Student: An isoleucine on a strand of the target sits between the binder's helix and one of its strands. The target is the heme-degrading monooxygenase HmoA from Panacagrimonas perspica: MGAEAEKGYDKDLEIKRLAEALNNEDYFEFEKDGRIYVLSDAKDYNTYLKTQEVVLSTKKIGGGPDGKTIIYGLTKNEAKMLEKDPKAQGAAQKMFEGKLRGMDKDFFGVVLDSDTYFVFSSWKDVEAFKASGTATGFRDASPDGRGVVYVGAASKPASLSERFTKAQAK

The starting design is a 63-residue minibinder: MRKYLTIDELEKFLEELAKNKGKPIYVINLKKGIVQFYAPDYKLVRSYYDKKIGKYIYVIEEV

Modelled complex:
């Protein structure tokens, strides 16, 4: 209520600005050709699906699980930040390493594991999945022939499944 | 002792170096043709676009 309301502050807009600054609204993790990819931006994920390239990145060469290279996608703003401060980290790396949680509200996550897309609306469920290696939910199929699990859903979740379809659209 | 490498060749070289040293090596792609990397034995001297092959070349040198 205080000074923020008095000066015409929009709490929802400020929450949106903070989420944009943290870049923790989305999380995509998948393996391709022996390399692990972690992206925190849906547009960059979609671009990867079209071009098979991640243009702006921090690559951890040889230091991932089983010695694999990890490719962390960067947004333009994150690349500018790293240009000024090379010790900084983008959101994808911070989330993968457990230094940044996914957003509490409106979070969207996709983890590809064993030819199945696990689709999340909660960062807590991503953490549980990564700890246990399993998740349950409503099972579906992707147009590319892979399975889909909407984690925690008893029936096909309209909003979450629509977000997944948009993220996968070429 | 300078090596002249495309981005793919640089990454393959750094993968082997990371294995030999037992430590990860970080490569940061900030825009086309600009790479920063942190390796114990090598530094990036310069990079340039080679019109003949249509790719950026990264020049590295042992320190």
């Amino acid at each position: 209520m205080g000074a923020e309301a008095e000066k015409g502050y929009d709490k929802d807009l400020e929450i949106k600005r903070l989420a944009e600054a943290l870049n923790n609204e989305d999380y995509f993790e998948f393996e391709k050709d022996g390399r692990i990819y972690v992206l925190s931006d849906a547009k960059d994920y979609n671009t990867y699906l079209k071009t098979q390239e991640v243009v702006l990145s921090t690559k951890k060469i040889g230091g991932g699980p089983d010695g694999k290279t990890i490719i962390y996608g960067l947004t333009k703003n994150e690349a500018k930040m790293l240009e000024k401060d090379p010790k900084a980290q983008g959101a994808a790396q911070k989330m993968f390493e457990g230094k940044l949680r996914g957003m509490d509200k409106d979070f969207f996550g996709v983890v590809l594991d064993s030819d199945t897309y696990f689709v999340f609306s909660s960062w807590k469920d991503v953490e549980a999945f990564k700890a246990s290696g399993t998740a349950t939910g409503f099972r579906d199929a992707s147009p590319d022939g892979r399975g889909v699990v909407y984690v925690g859903a008893a029936s096909k979740p309209a909003s979450l499944s629509e977000r997944f379809t948009k993220a996968q659209a070429k | 002792m300078r090596k002249y490498l495309t981005i793919d060749e640089l990454e393959k070289f750094l993968e082997e170096l990371a294995k030999n040293k037992g430590k990860p090596i970080y490569v940061i792609n900030l825009k086309k043709g600009i790479v920063q990397f942190y390796a114990p034995d090598y530094k990036l001297v310069r990079s340039y676009y080679d019109k003949k092959i249509g790719k950026y070349i990264y020049v590295i040198e042992e320190v």

How is each variant judged?

Tutor: Against the incumbent, the best design so far. Structures and outcomes alike are computed, with no assay behind them.

Student: Is the binder mutation Glu11→Val bad news for binding? This helix glutamate forms salt bridges with target Arg35 and Lys59.

Tutor: No, good news: predicted binding rises sharply, making this the incumbent. Valine rests against target Arg35, Lys59 and Ile61, while binder Asp8 pairs with Arg35 and binder Glu15 hydrogen-bonds to target Thr69. A compact hydrophobe probably suits the basic residues' carbon stems.

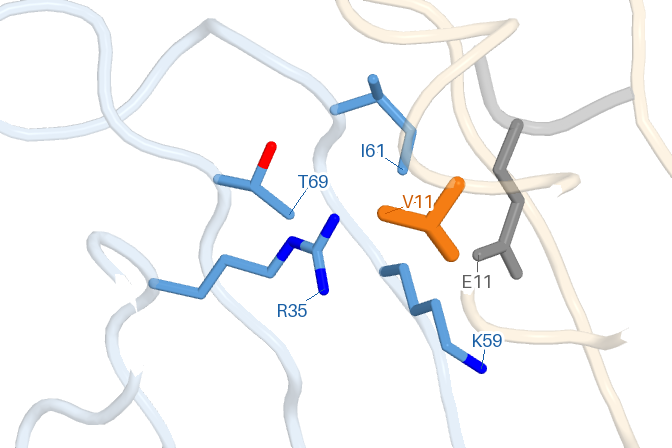
Glu11→Val near target Arg35, Lys59, Ile61 and Thr69, with the old side chain gray, the new orange and target residues blue. The close-ups each come from a single predicted structure, whose polar contacts are dashed; some don't hold up in repeat predictions, and the text doesn't count them.

Student: Binder Lys31 has a salt bridge with target Glu83. Is the Lys31→Gly variant predicted to be the better binder?

Tutor: Yes, predicted better, and it is kept. Glycine only grazes the target, but binder Ile28 gains target Leu82 and Pro86, and binder Asn29 hydrogen-bonds to target Val55's backbone. Flexibility may let the strand settle differently.

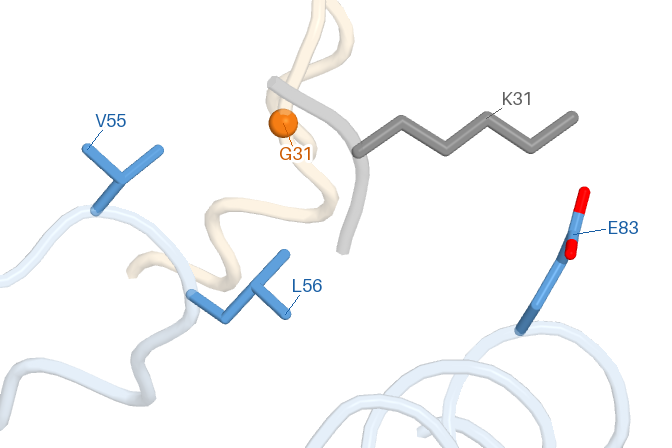
Lys31→Gly near target Val55, Leu56 and Glu83.

Student: Would ordering Ile25→Trp give me a better binder? The isoleucine touches target Ile61 and shares a backbone hydrogen bond with it.

Tutor: No, expect a far worse binder. Tryptophan keeps both interactions, but binder Ala18 loses target Ile61, suggesting that the ring crowds the helix.

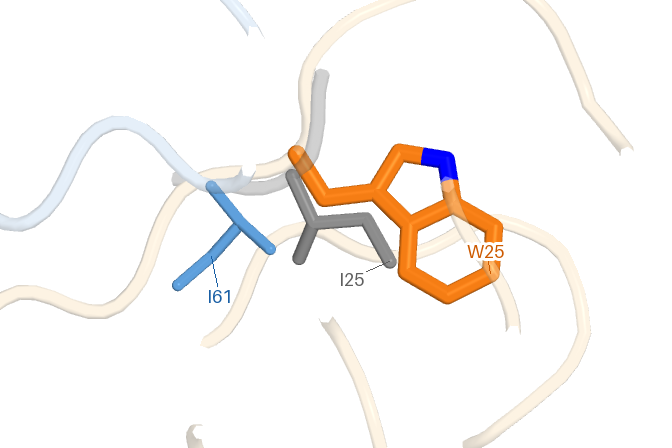
Ile25→Trp beside target Ile61.

Student: Does Ala18→Trp with Leu30→Val hurt binding? The alanine touches target Ile61, and the leucine target Ala79 and Glu83.

Tutor: No, the prediction is neutral, and neither is kept. Tryptophan lies over target Gly62, Gly63 and Gly67 instead, while valine adds target Leu82. Their separate effects are unknown.

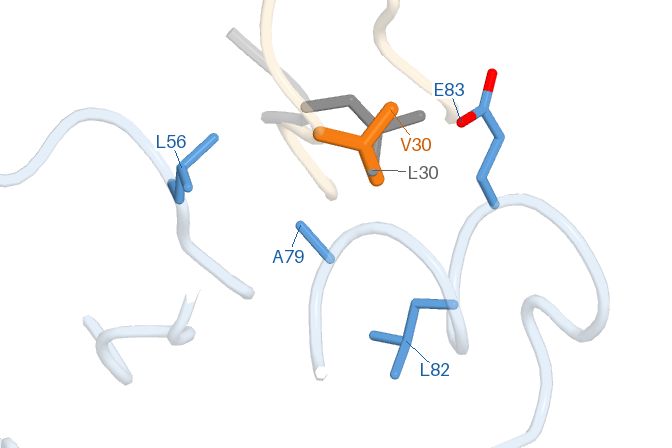
Leu30→Val among target Leu56, Ala79, Leu82 and Glu83.

Student: Binder Ile28 nestles against target Leu82 and Pro86. Is Ile28→Phe predicted to bind better?

Tutor: No, predicted far worse. The ring meets target Thr58 and Leu82 but loses Pro86, and binder Asn29 lets go of target Val55. Its bulk may displace the strand.

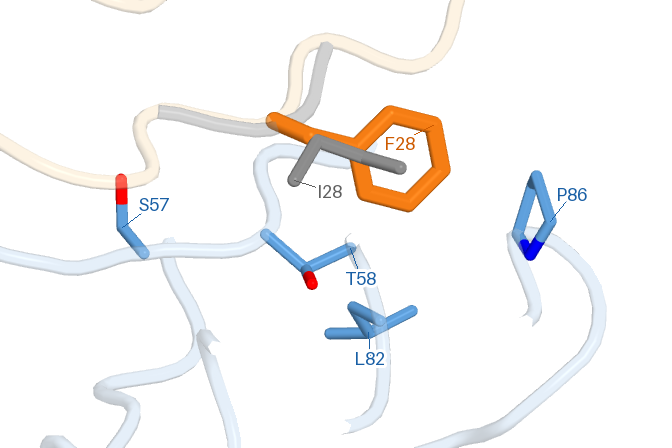
Ile28→Phe near target Ser57, Thr58, Leu82 and Pro86.

Student: Would Asp8→Glu plus Asn29→Gln give me a better binder? The aspartate now lacks a stable partner, while the asparagine bonds to the backbone of target Val55 and Ser57.

Tutor: Yes, a better predicted binder, and the new incumbent. Glutamate pairs with target Arg35. Glutamine keeps the Ser57 bond and trades the Val55 bond for one to target Lys59. Longer reach may help, though neither mutation can be credited alone.

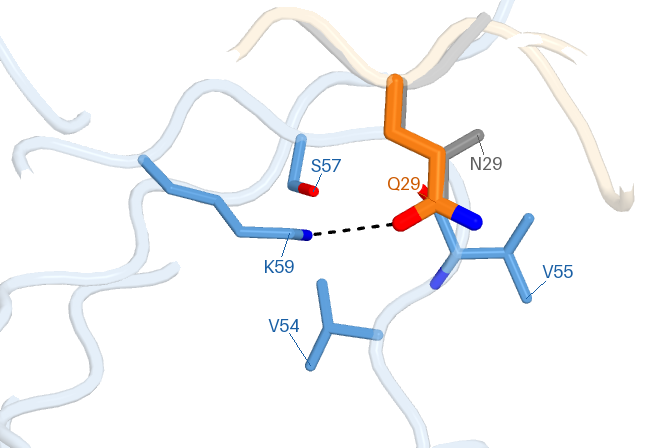
Asn29→Gln near target Val54, Val55, Ser57 and Lys59.

Student: Binder Val27 touches target Lys59 and Ile61, pairing backbones with the lysine. Is Val27→Glu bad news?

Tutor: Yes, predicted binding suffers badly. The backbone bond disappears and glutamate hardly reaches the target. Burying a charge here is probably costly, despite the nearby lysines.

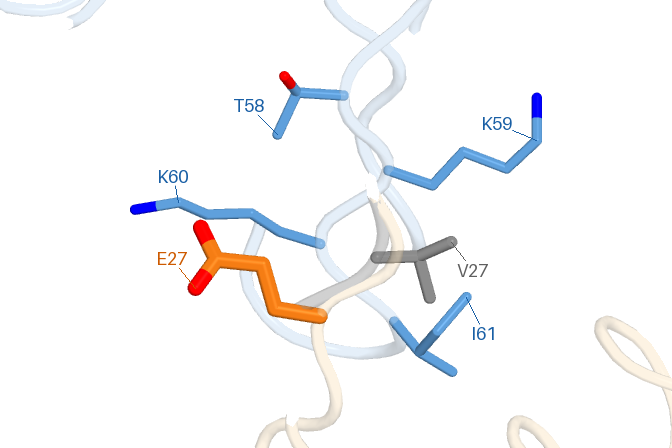
Val27→Glu near target Thr58, Lys59, Lys60 and Ile61.

Student: Is Arg2→Lys predicted to be better? That loop arginine has no lasting target contact.

Tutor: No, predicted comparable, so the incumbent stays. Lysine has none either, which is probably why.

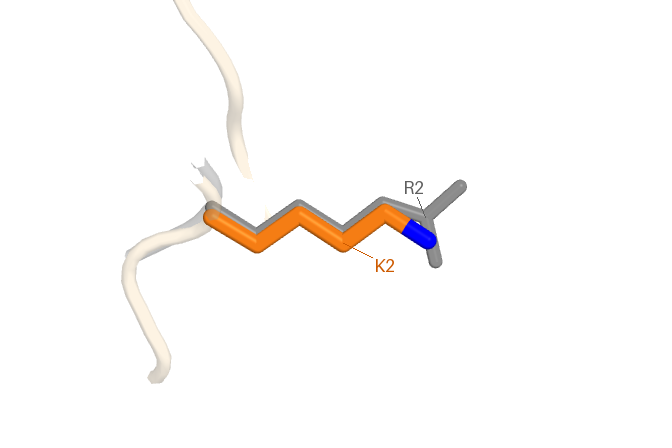
Arg2→Lys, with no target residue close enough to draw.

Student: Would ordering Glu15→Lys with Lys32→Gln improve my binder? The glutamate pairs with target Arg35, bonds to Thr69 and touches Ile61; the lysine touches target Val55.

Tutor: No, expect a worse binder. Binder Lys15 retains only Ile61, while binder Gln32 adds a hydrogen bond to target Glu53. A positive charge beside Arg35 is the likely problem, but it isn't isolated.

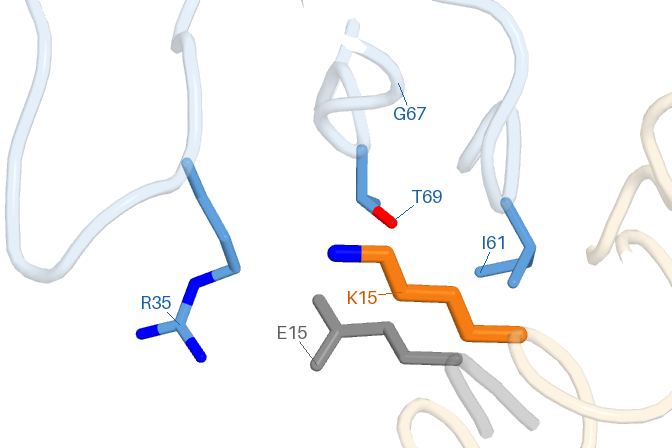
Glu15→Lys near target Arg35, Ile61, Gly67 and Thr69.

Student: Is Val27→Leu bad for binding, given valine's place against target Lys59 and Ile61?

Tutor: No, it's predicted neutral, and valine stays. Leucine preserves both contacts and the backbone bond, so a slightly larger hydrophobe apparently fits.

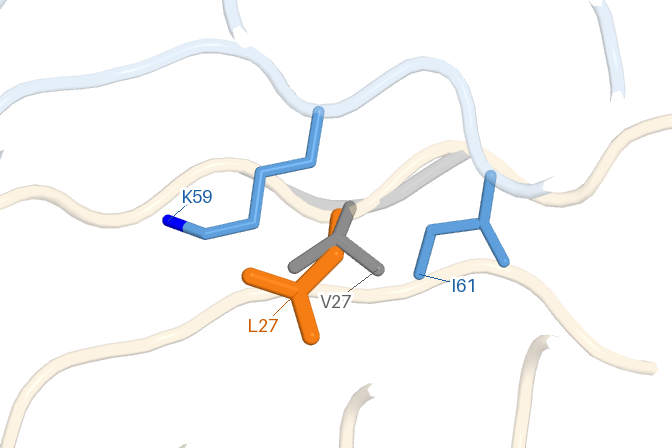
Val27→Leu beside target Lys59 and Ile61.

Student: Binder Val11 now leans on target Arg35 and Lys59. Is the reversal, Val11→Glu, predicted better?

Tutor: No, predicted worse. Both original salt bridges return, but binder Glu8 loses its own to Arg35. The acids may be competing for one partner.

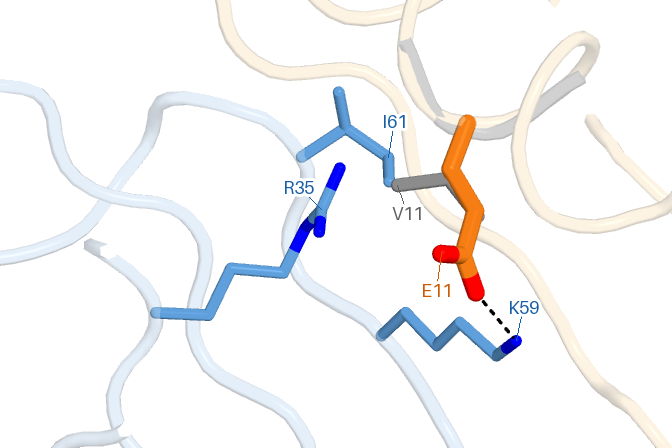
Val11→Glu near target Arg35, Lys59 and Ile61.

Student: Would Glu15→Ile with Leu30→Phe give me a better binder? The glutamate engages target Arg35, Ile61 and Thr69, and the leucine target Ala79 and Glu83.

Tutor: No, a far worse one is predicted. Phenylalanine keeps leucine's partners, but isoleucine holds only Ile61, and binder Glu8 and Val11 also lose target Arg35. Lost charge pairing, ring bulk or both could be responsible.

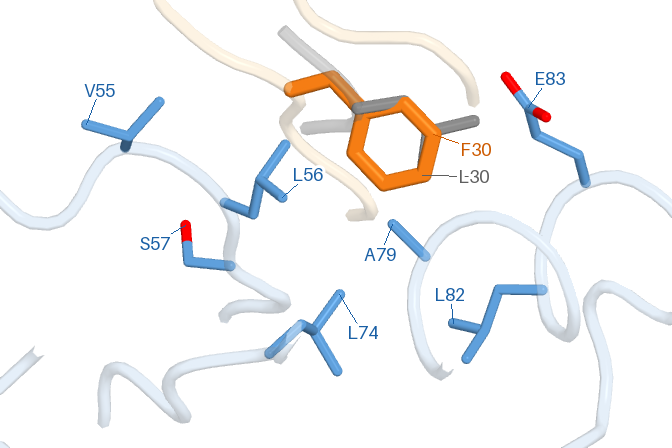
Leu30→Phe among target Val55, Leu56, Leu74, Ala79, Leu82 and Glu83.

Student: Binder Lys32 lies against target Val55. Is Lys32→Arg bad news?

Tutor: No, neutral news in the prediction, and it isn't kept. Arginine adds a salt bridge to target Glu53, perhaps too exposed to water to matter.

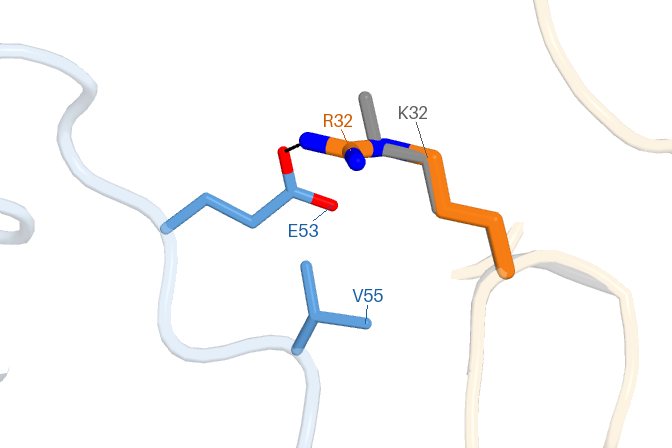
Lys32→Arg near target Glu53 and Val55.

Student: Is Tyr26→Lys predicted to be the better binder? The tyrosine rests on target Lys60.

Tutor: No, predicted comparable, so tyrosine stays. Lysine instead touches target Thr58 and bonds to the backbone of target Pro86, apparently an even trade.

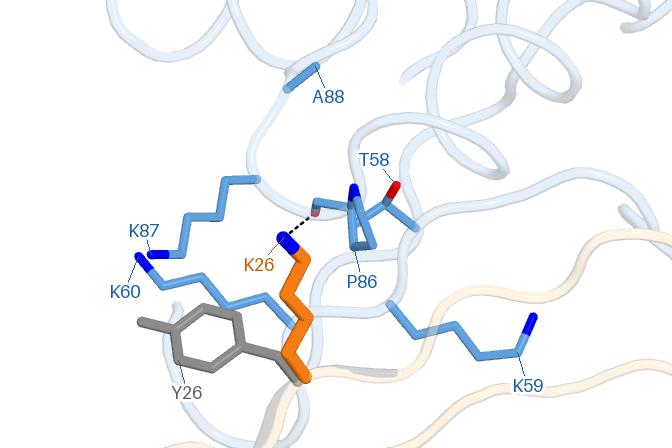
Tyr26→Lys near target Thr58, Lys60 and Pro86.

Student: Would ordering Tyr26→Asp with Gln29→Ile beat the incumbent? The tyrosine touches target Lys60; the glutamine touches target Val55 and bonds to Ser57 and Lys59.

Tutor: No, expect a far worse binder. Aspartate forms a salt bridge with Lys60, while isoleucine loses Val55 and the hydrogen bond to Lys59. Those losses may outweigh the bridge, but either mutation could be at fault.

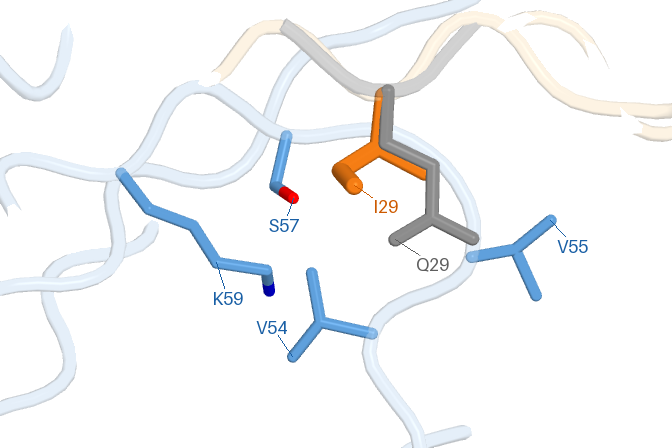
Gln29→Ile near target Val54, Val55, Ser57 and Lys59.

Student: Does Val27→Gln harm binding? Again, valine contacts target Lys59 and Ile61.

Tutor: No, modelled binding is about level, and the incumbent stands. Glutamine loses Ile61 but keeps Lys59 and the backbone bond. That suggests glutamate's problem here is charge more than size or polarity.

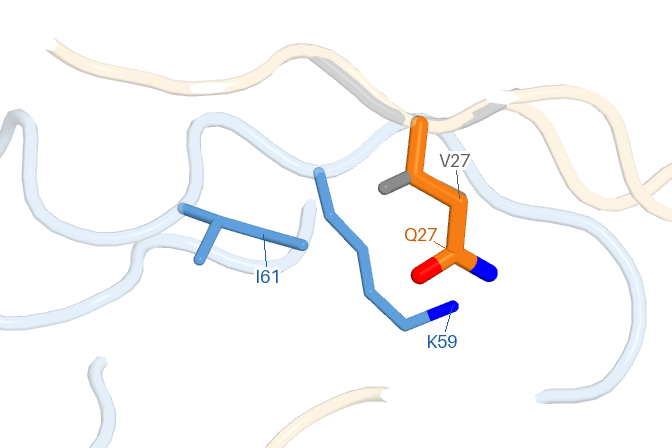
Val27→Gln beside target Lys59 and Ile61.

Student: Binder Tyr38 just brushes target Pro86. Is Tyr38→Gln predicted better?

Tutor: No, predicted comparable, and not adopted. Glutamine finds no consistent partner, so this position seems peripheral.

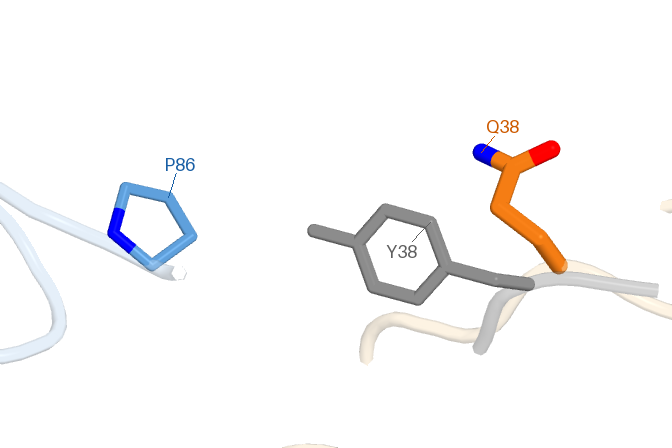
Tyr38→Gln near target Pro86.

Student: Binder Leu14 sits against target Ile61. Would Leu14→Tyr give me a better binder?

Tutor: No, a worse one is expected. Tyrosine still touches Ile61, but binder Ile25 loses its packing there, as does binder Val27 against target Lys59. The larger ring may disturb its neighbours.

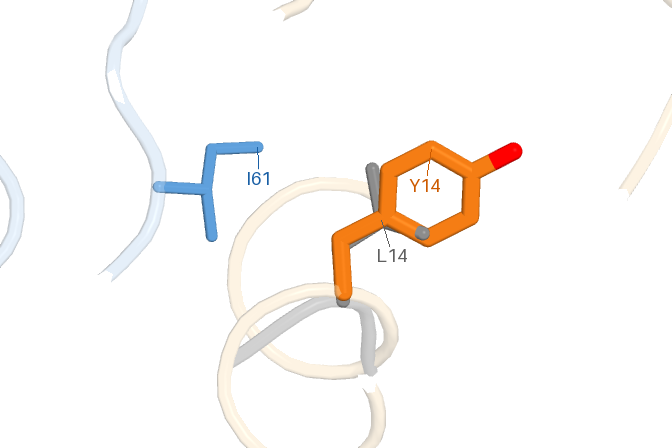
Leu14→Tyr beside target Ile61.

Student: Which design comes out best?

Tutor: The one carrying Asp8→Glu, Glu11→Val, Asn29→Gln and Lys31→Gly, predicted to bind far better than the start, with a confidently modelled interface: MRKYLTIEELVKFLEELAKNKGKPIYVIQLGKGIVQFYAPDYKLVRSYYDKKIGKYIYVIEEV

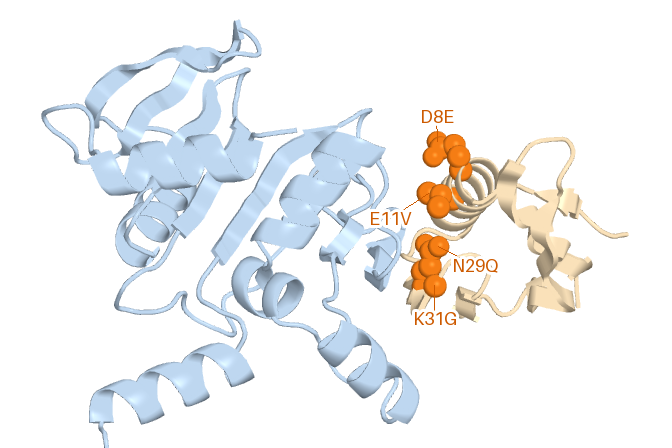
The final complex, with the target pale blue, the binder pale orange and side chains that differ from the start as orange spheres.

Student: So what does this target want from a binder?

Tutor: The predictions favor a strand whose positions 25, 27 and 29 pair backbones with target Ile61, Lys59 and Ser57. They favor aliphatic side chains around Ile61, as with binder Leu14, Ile25 and Val27, although 27 also accepts leucine or glutamine. Binder Ile28 and Leu30 cover the target's helix, with glycine preferred over lysine at 31.

On the binder's helix, they favor valine at 11, flanked by glutamates at 8 and 15 that reach target Arg35. The support for those glutamates, and for glutamine at 29, comes only from paired mutations.

They argue against aromatic rings at binder positions 14, 25 and 28, and against glutamate at 11 or 27. An added salt bridge is no guarantee of better predicted binding, so check what its neighbours lose.